The target was a phage tail assembly protein from Acetobacteraceae, possibly a single domain of it: MTKKNVKVIKFDEIEVGGVKYDNVTVRKPTFGEKYLPQKKFKTTPPSPEEFLDYQIQLACKITDLPVEVFMQLESNVGEEIIDFLN

The starting binder was a nanobody, numbered here sequentially rather than by an antibody scheme: QVQLVESGGGLVQAGGSLRLSCAASERTFSTFEMGWFRQAPGKEREFVAAIRTVLGLTDYADSVKGRFTISRDNNKNTISLQMNSLKPEDTAVYYCAASDDLGPFRPPDDADHWGQGTQVTVSS

In silico complex, binder last:
């Protein structure tokens, strides 16, 4: 079954630099957005830490969330975003 | 746009130490990797060290491993390069660099933003 390509995720308000965030719209990345950066990994396969770093940065890039906001999300919210990108 | 300003260069005797700093104009944004490159006269620019902005993962050129340490200041978008046990072959202009793309730097010109450079001279 085909899933929706867009998901809205709500979360408890976070303020960074005077800007308030309480939701995010997550879209599916294109194949190129997801795959091409992986060709730059330092090792093959990447270490778990390198892969996690990539996943968070992809999430921030797709959602336009600042990294500082993403890293303050409750873990279940951050994981939900990352899971949707898979 | 990210603006990068290096500081801390100078003249030092071989075996000495020097600490470079680079301040970025943007705090949080799409900068995923910051680092240092260097260029000696008549040579191609070469990678020195990098740090990933999310988890703080580091990487170093073989020629500087164990002598140089890159670090990132919490919430200031500032990186530093501690250079110990300096050698004359470390003499170069050192450039701060930043990348907006996912994935690590690819030498020599993979960064999206470059500073103006700071001279490091190591006398024998």
């Amino acid at each position: 079954m085909t899933k929706k390509n867009v998901k809205v995720i709500k979360f408890d308000e976070i303020e960074v630099g005077g800007v308030k965030y309480d939701n995010v719209t997550v879209r599916k990345p294109t194949f190129g957005e997801k795959y091409l950066p992986q060709k730059k990994f330092k090792t093959t396969p990447p270490s778990p830490e390198e892969f996690l770093d990539y996943q968070i940065q992809l999430a921030c890039k797709i959602t336009d969330l600042p990294v500082e906001v993403f890293m303050q999300l409750e873990s279940n919210v951050g994981e939900e975003i990352i899971d949707f990108l898979n | 746009q990210v603006q990068l300003v290096e500081s801390g260069g100078g003249l030092v005797q071989a075996g000495g130490s020097l600490r470079l700093s680079c301040a970025a104009s943007e705090r949080t944004f799409s900068t995923f990797e910051m680092g240092w490159f260097r260029q000696a006269p008549g040579k191609e620019r070469e990678f020195v060290a990098a740090i990933r902005t999310v988890l703080g993962l580091t990487d170093y050129a073989d020629s500087v491993k164990g002598r140089f340490t890159i670090s990132r200041d919490n919430n200031k978008n500032t990186i530093s390069l501690q250079m110990n046990s300096l050698k004359p072959e470390d003499t170069a202009v050192y450039y701060c660099a930043a990348s907006d793309d996912l994935g690590p730097f690819r030498p020599p010109d993979d960064a999206d933003h470059w500073g103006q450079g700071t001279q490091v001279t190591v006398s024998s």

The site was mostly helical. Target Gln57 lay at its center, met by binder Phe32 from CDR1, Arg52 and Val54 from CDR2, and Leu102 from CDR3. Around it the target offered an acidic stretch (Glu49, Glu50, Asp53), several lysines (Lys40, Lys42, Lys61) and nonpolar side chains (Pro37, Ile56, Leu58, Val67). All structures and outcomes below were predicted computationally, and none was tested by experiment.

## Variant 1: positions 54 and 100

Changing binder Val54 to Ala and Asp100 to Asn was computed to be strongly favorable, and both edits were carried forward. In CDR2, Ala54 stayed against target Ile56 and Gln57 but gave up Val67, which binder Phe32 now reached. In CDR3, Asn100 turned a glancing contact with target Lys61 into a backbone hydrogen bond. The smaller alanine may have let the loops settle closer, though neither edit was tested alone.

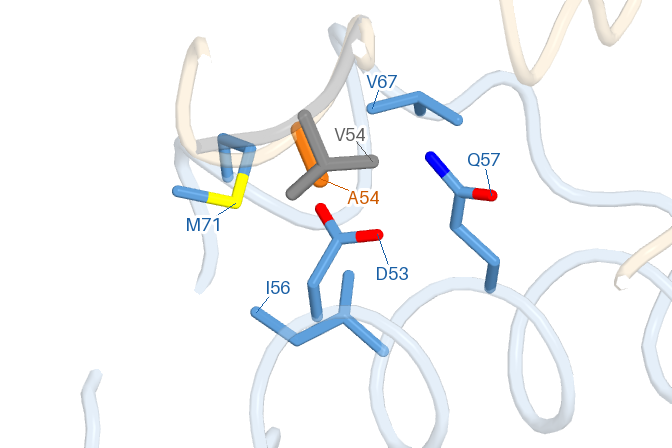
Val54 to Ala, with the old side chain gray, the new one orange, and target residues including Ile56, Gln57 and Val67 blue. The close-ups each come from a single predicted structure, whose polar contacts are dashed; the discussion ignores those that don't recur across predictions.

## Variant 2: position 55

Leu55 to Thr, in CDR2, was computed to be unfavorable. The threonine added a hydrogen bond to target Asp53 but lost leucine's contact with target Leu52 and Ile56, and binder Leu57 came away from target Glu49 and Asp53. In this setting, the polar gain apparently did not repay the lost packing.

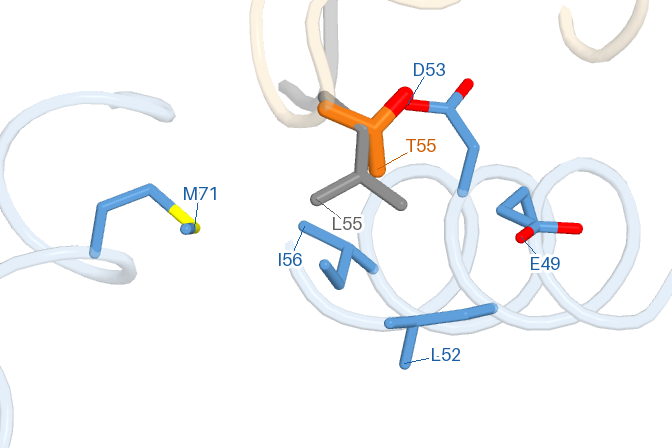
Leu55 to Thr beside target Leu52, Asp53 and Ile56.

## Variant 3: positions 27, 53 and 103

Together, Arg27 to His, Thr53 to Trp and Gly103 to Tyr, one in each CDR, were computed to be unfavorable. Tyr103 gained packing against target Leu36, Pro37 and Lys40, while Trp53 only grazed the surface. His27 lost arginine's salt bridge to target Glu68, and hydrogen bonds from binder Arg52 and Asn100 disappeared. Those losses may have outweighed the added contact.

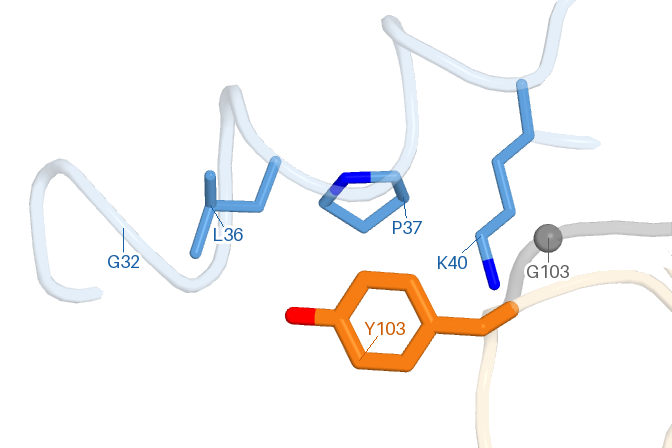
Gly103 to Tyr near target Leu36, Pro37 and Lys40.

## Variant 4: positions 32 and 101

Pairing Phe32 to Tyr with Asp101 to Tyr was computed to be strongly unfavorable. Phe32 had rested against target Gln57, Cys60, Lys61 and Val67; Tyr32 kept only Gln57, perhaps because its hydroxyl fitted poorly. In CDR3, Tyr101 replaced a salt bridge to target Lys40 with simple packing. Either edit could have been responsible.

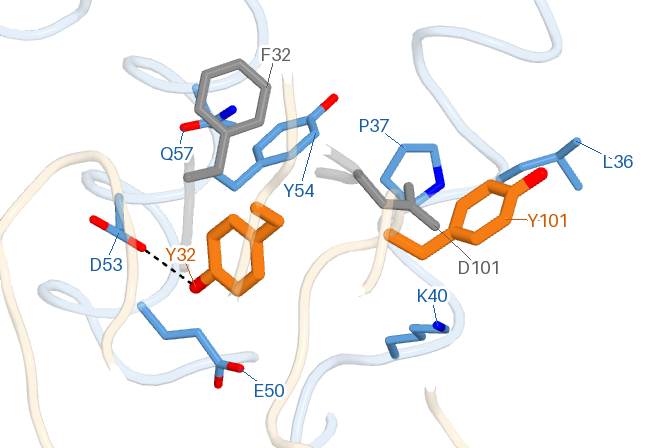
Phe32 to Tyr and Asp101 to Tyr, with target residues including Lys40 and Gln57.

## Variant 5: positions 54, 57 and 102

The combination of Ala54 to Phe, Leu57 to Arg and Leu102 to Ile was computed to be highly unfavorable. Binder Leu57 had covered the acidic stretch, and Leu102 had nestled among target Pro37, Gln57, Leu58 and Lys61. The edited nanobody could not be placed reliably, so its contacts could not show which edit mattered.

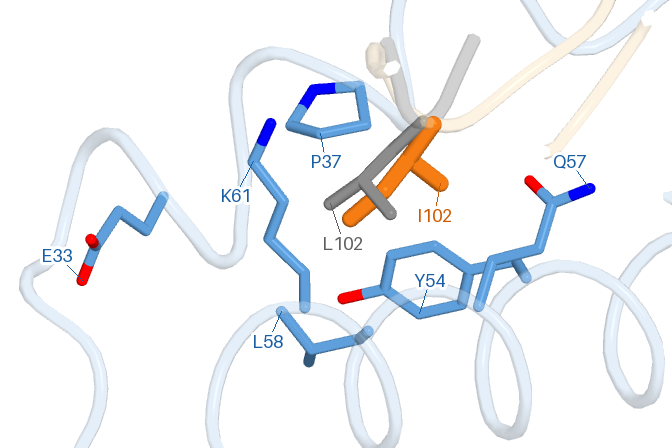
Leu102 to Ile among target Pro37, Gln57, Leu58 and Lys61.

## Variant 6: position 58

Thr58 to Glu was computed to be roughly neutral and was not kept. Both side chains at this CDR2 position only brushed target Lys42, and the new negative charge formed no salt bridge.

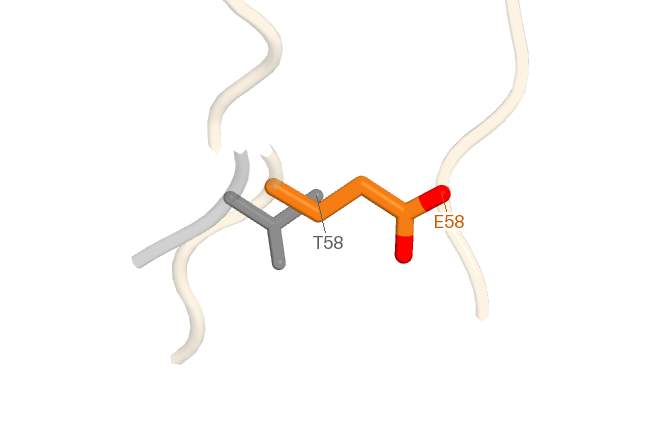
Thr58 to Glu, with no target residue close enough to draw.

## Variant 7: positions 53 and 102

A strongly unfavorable result was computed for Thr53 to Tyr with Leu102 to His. Where threonine had hardly reached the target, Tyr53 lay against its Val67 and hydrogen-bonded to its Glu68. His102, however, held none of leucine's contacts, and hydrogen bonds from binder Arg52 and Asn100 were lost. Giving up the central packing probably cost more than the edge could supply.

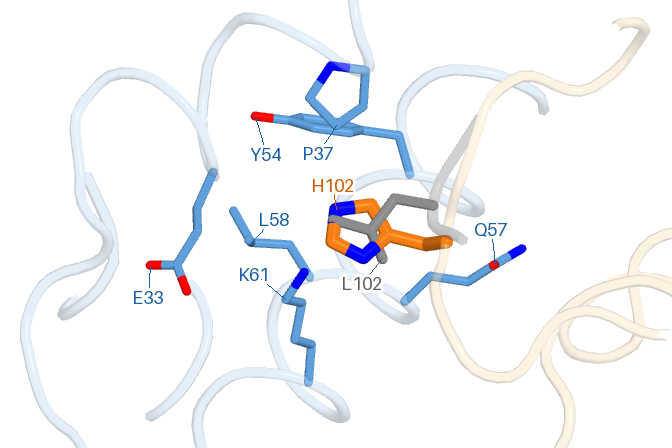
Leu102 to His with target Pro37, Gln57, Leu58 and Lys61.

## Variant 8: positions 52 and 103

Arg52 to His with Gly103 to Asp was computed to be very unfavorable. Arg52 had formed a salt bridge with target Asp53 and a hydrogen bond with target Gln57, while Gly103 had skimmed target Lys40. No dependable arrangement of the complex emerged, leaving the cause open.

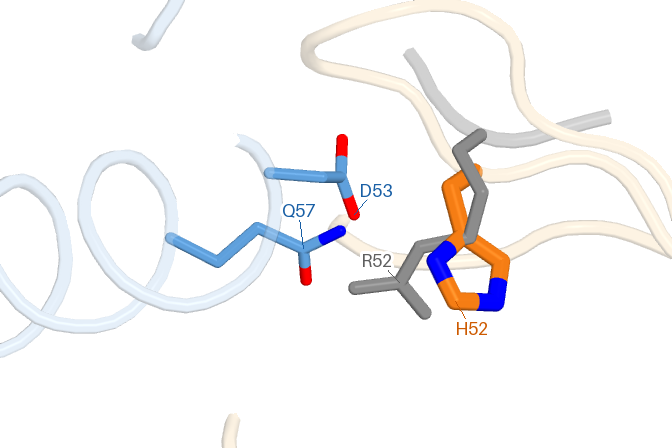
Arg52 to His beside target Asp53 and Gln57.

## Variant 9: positions 54 and 57

Returning Ala54 to Val while changing Leu57 to Ser was computed to be strongly unfavorable. The nanobody's position was again uncertain. Serine may have been too short to cover target Glu49, Glu50 and Asp53 as leucine had, but the restored valine could also have contributed.

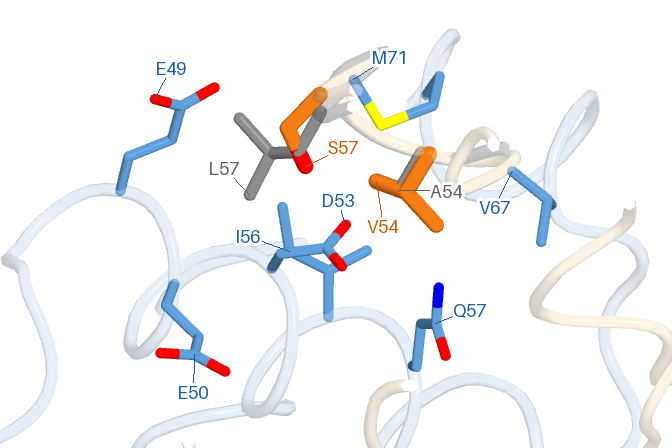
Ala54 to Val and Leu57 to Ser along target Glu49, Glu50, Asp53, Ile56 and Gln57.

## Variant 10: position 100

Asn100 to Gln was computed to make little difference, so asparagine stayed. The longer amide lost the backbone hydrogen bond to target Lys61 and made only passing contact, suggesting that this bond contributed little.

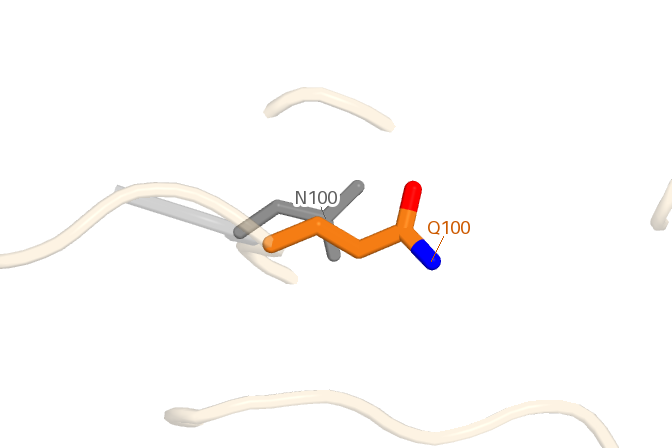
Asn100 to Gln, with no target residue near enough to show.

## Variant 11: positions 52, 55 and 107

Arg52 to Ser, Leu55 to Thr and Pro107 to Leu were jointly computed to be favorable, and all entered the best design so far. Ser52 and Thr55 both hydrogen-bonded to target Asp53, replacing arginine's salt bridge. Binder Glu33 gained a hydrogen bond to target Gln57 despite nearing the like-charged Asp53, and binder Phe29 met target Pro66. Backbone hydrogen bonds from binder Phe32 and Asn100 were lost, while position 107 in CDR3 made no lasting contact before or after.

Thr55 had been unfavorable alone, so its effect may have depended on its neighbors. Removing the bulky arginine plausibly allowed a different polar network.

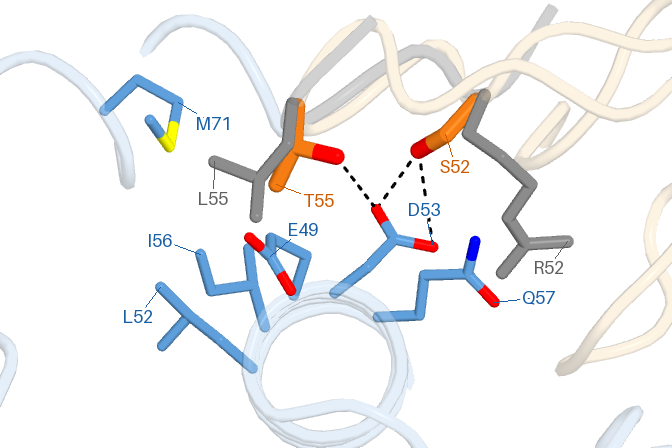
Leu55 to Thr and Arg52 to Ser around target Asp53, Ile56 and Gln57.

## Variant 12: position 102

On its own, Leu102 to Gln was computed to be strongly unfavorable. Glutamine still touched target Pro37, Gln57, Leu58 and Lys61, but its backbone hydrogen bond to target Lys40 was gone, as was packing between binder Pro104 and target Phe41. This pocket probably preferred hydrocarbon, since burying an amide without partners is costly.

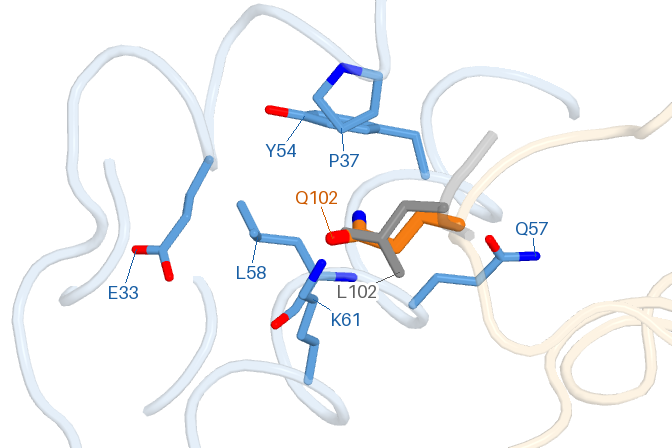
Leu102 to Gln among target Pro37, Gln57, Leu58 and Lys61.

## Variant 13: positions 32 and 102

Exchanging side chains, Phe32 to Leu and Leu102 to Phe, was computed to be highly unfavorable. Leu32 lost target Cys60 and Lys61. Phe102 kept leucine's packing and added target Tyr54, but backbone hydrogen bonds from binder positions 102 and 103 vanished. Both replacements were hydrophobic, so shape seemed to matter too.

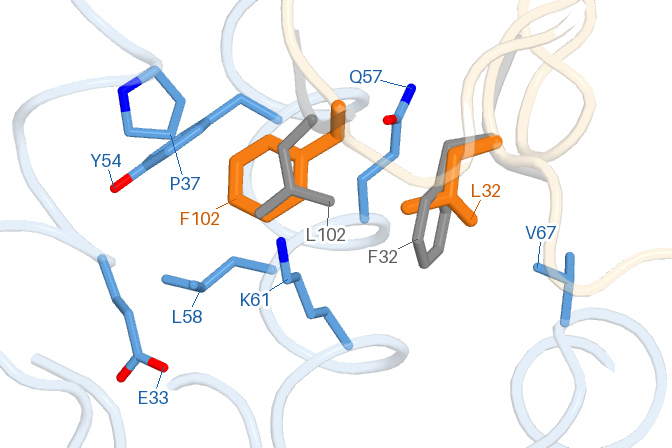
Leu102 to Phe and Phe32 to Leu, with target Pro37, Tyr54, Gln57 and Lys61.

## Variant 14: position 100

For Asn100 to Leu, the computed outcome was strongly unfavorable. By now asparagine had no persistent contact with the target, and leucine made none either. The contacts did not explain this result; an effect on the shape of CDR3 was one possibility.

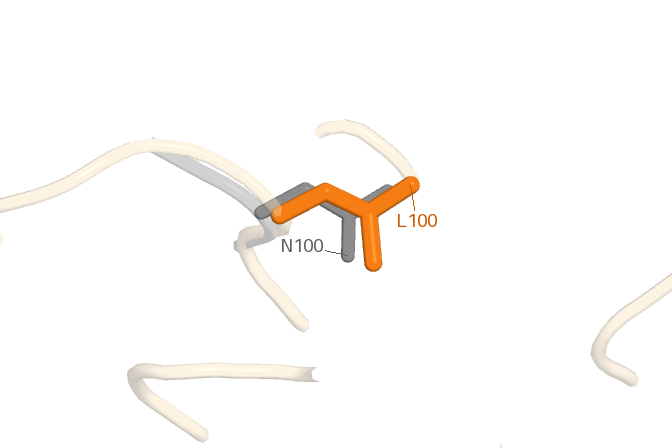
Asn100 to Leu, with no target residue within drawing range.

## Variant 15: position 54

Ala54 to Lys was computed to be favorable and was carried forward. Alanine at this stage touched only target Val67, whereas lysine also lay along Gln57 and Cys60. Binder Thr55 gained target Ile56, although binder Phe32 let go of Cys60. No salt bridge appeared, so the benefit probably came from lysine's long, unbranched carbon chain.

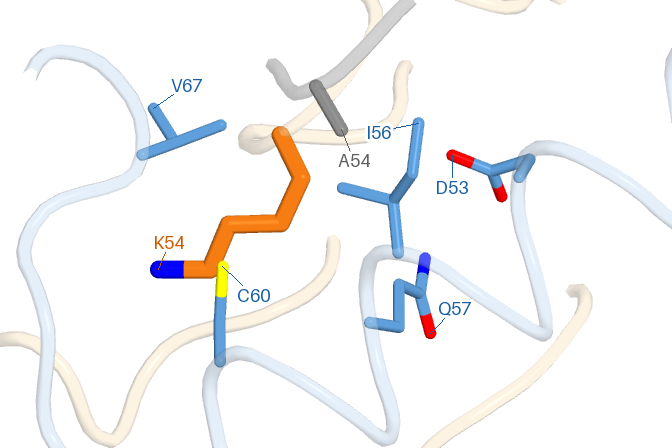
Ala54 to Lys near target Gln57, Cys60 and Val67.

## Variant 16: position 57

Against the best design so far, Leu57 to Lys was computed to be strongly unfavorable. Leucine had lain across target Glu49, Glu50 and Asp53, where a positive charge might seem attractive, yet with lysine the nanobody had no reliable placement. Packing against the carbon portions of those acids may have mattered more than matching their charge.

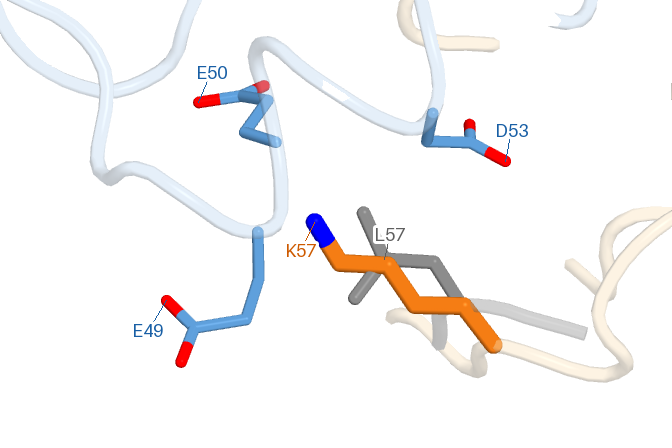
Leu57 to Lys beside target Glu49, Glu50 and Asp53.

## What the target favored

The best design overall was variant 15, computed to be far more favorable than the start: QVQLVESGGGLVQAGGSLRLSCAASERTFSTFEMGWFRQAPGKEREFVAAISTKTGLTDYADSVKGRFTISRDNNKNTISLQMNSLKPEDTAVYYCAASNDLGPFRLPDDADHWGQGTQVTVSS

It differed from the starting nanobody at Ser52, Lys54, Thr55, Asn100 and Leu107.

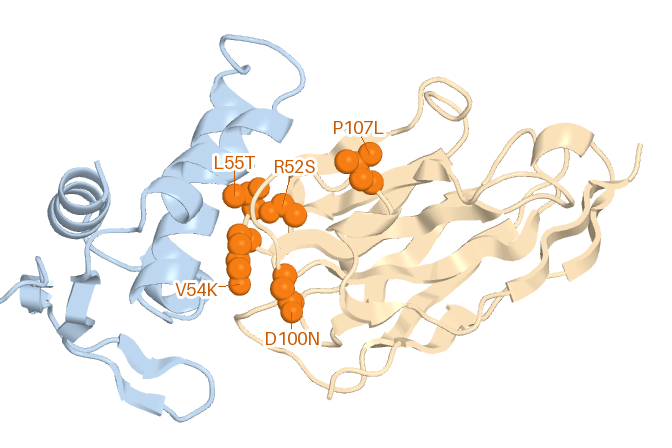
The final complex, with the target pale blue, the binder pale orange and the changed side chains as orange spheres.

The predictions favored nonpolar packing around target Gln57 and along the acidic stretch. Binder Leu57 and Leu102 had the clearest support, since a single polar replacement at either was strongly unfavorable. Phe32 also appeared important, though it was only changed alongside other residues.

In CDR2, they favored a long, flexible side chain at 54 and small hydroxyl groups at 52 and 55 facing target Asp53, a pairing tested only together with Leu107. At binder position 100, either amide was tolerated, whereas leucine was not. Salt bridges from binder Arg27, Asp59 and Asp110 to target Glu68, Lys42 and Lys40, respectively, remained around the edge.

The predictions argued against placing a positive charge at binder position 57 simply because acids were nearby, against introducing Thr55 alone, and against adding aromatic contacts at the expense of established packing or salt bridges.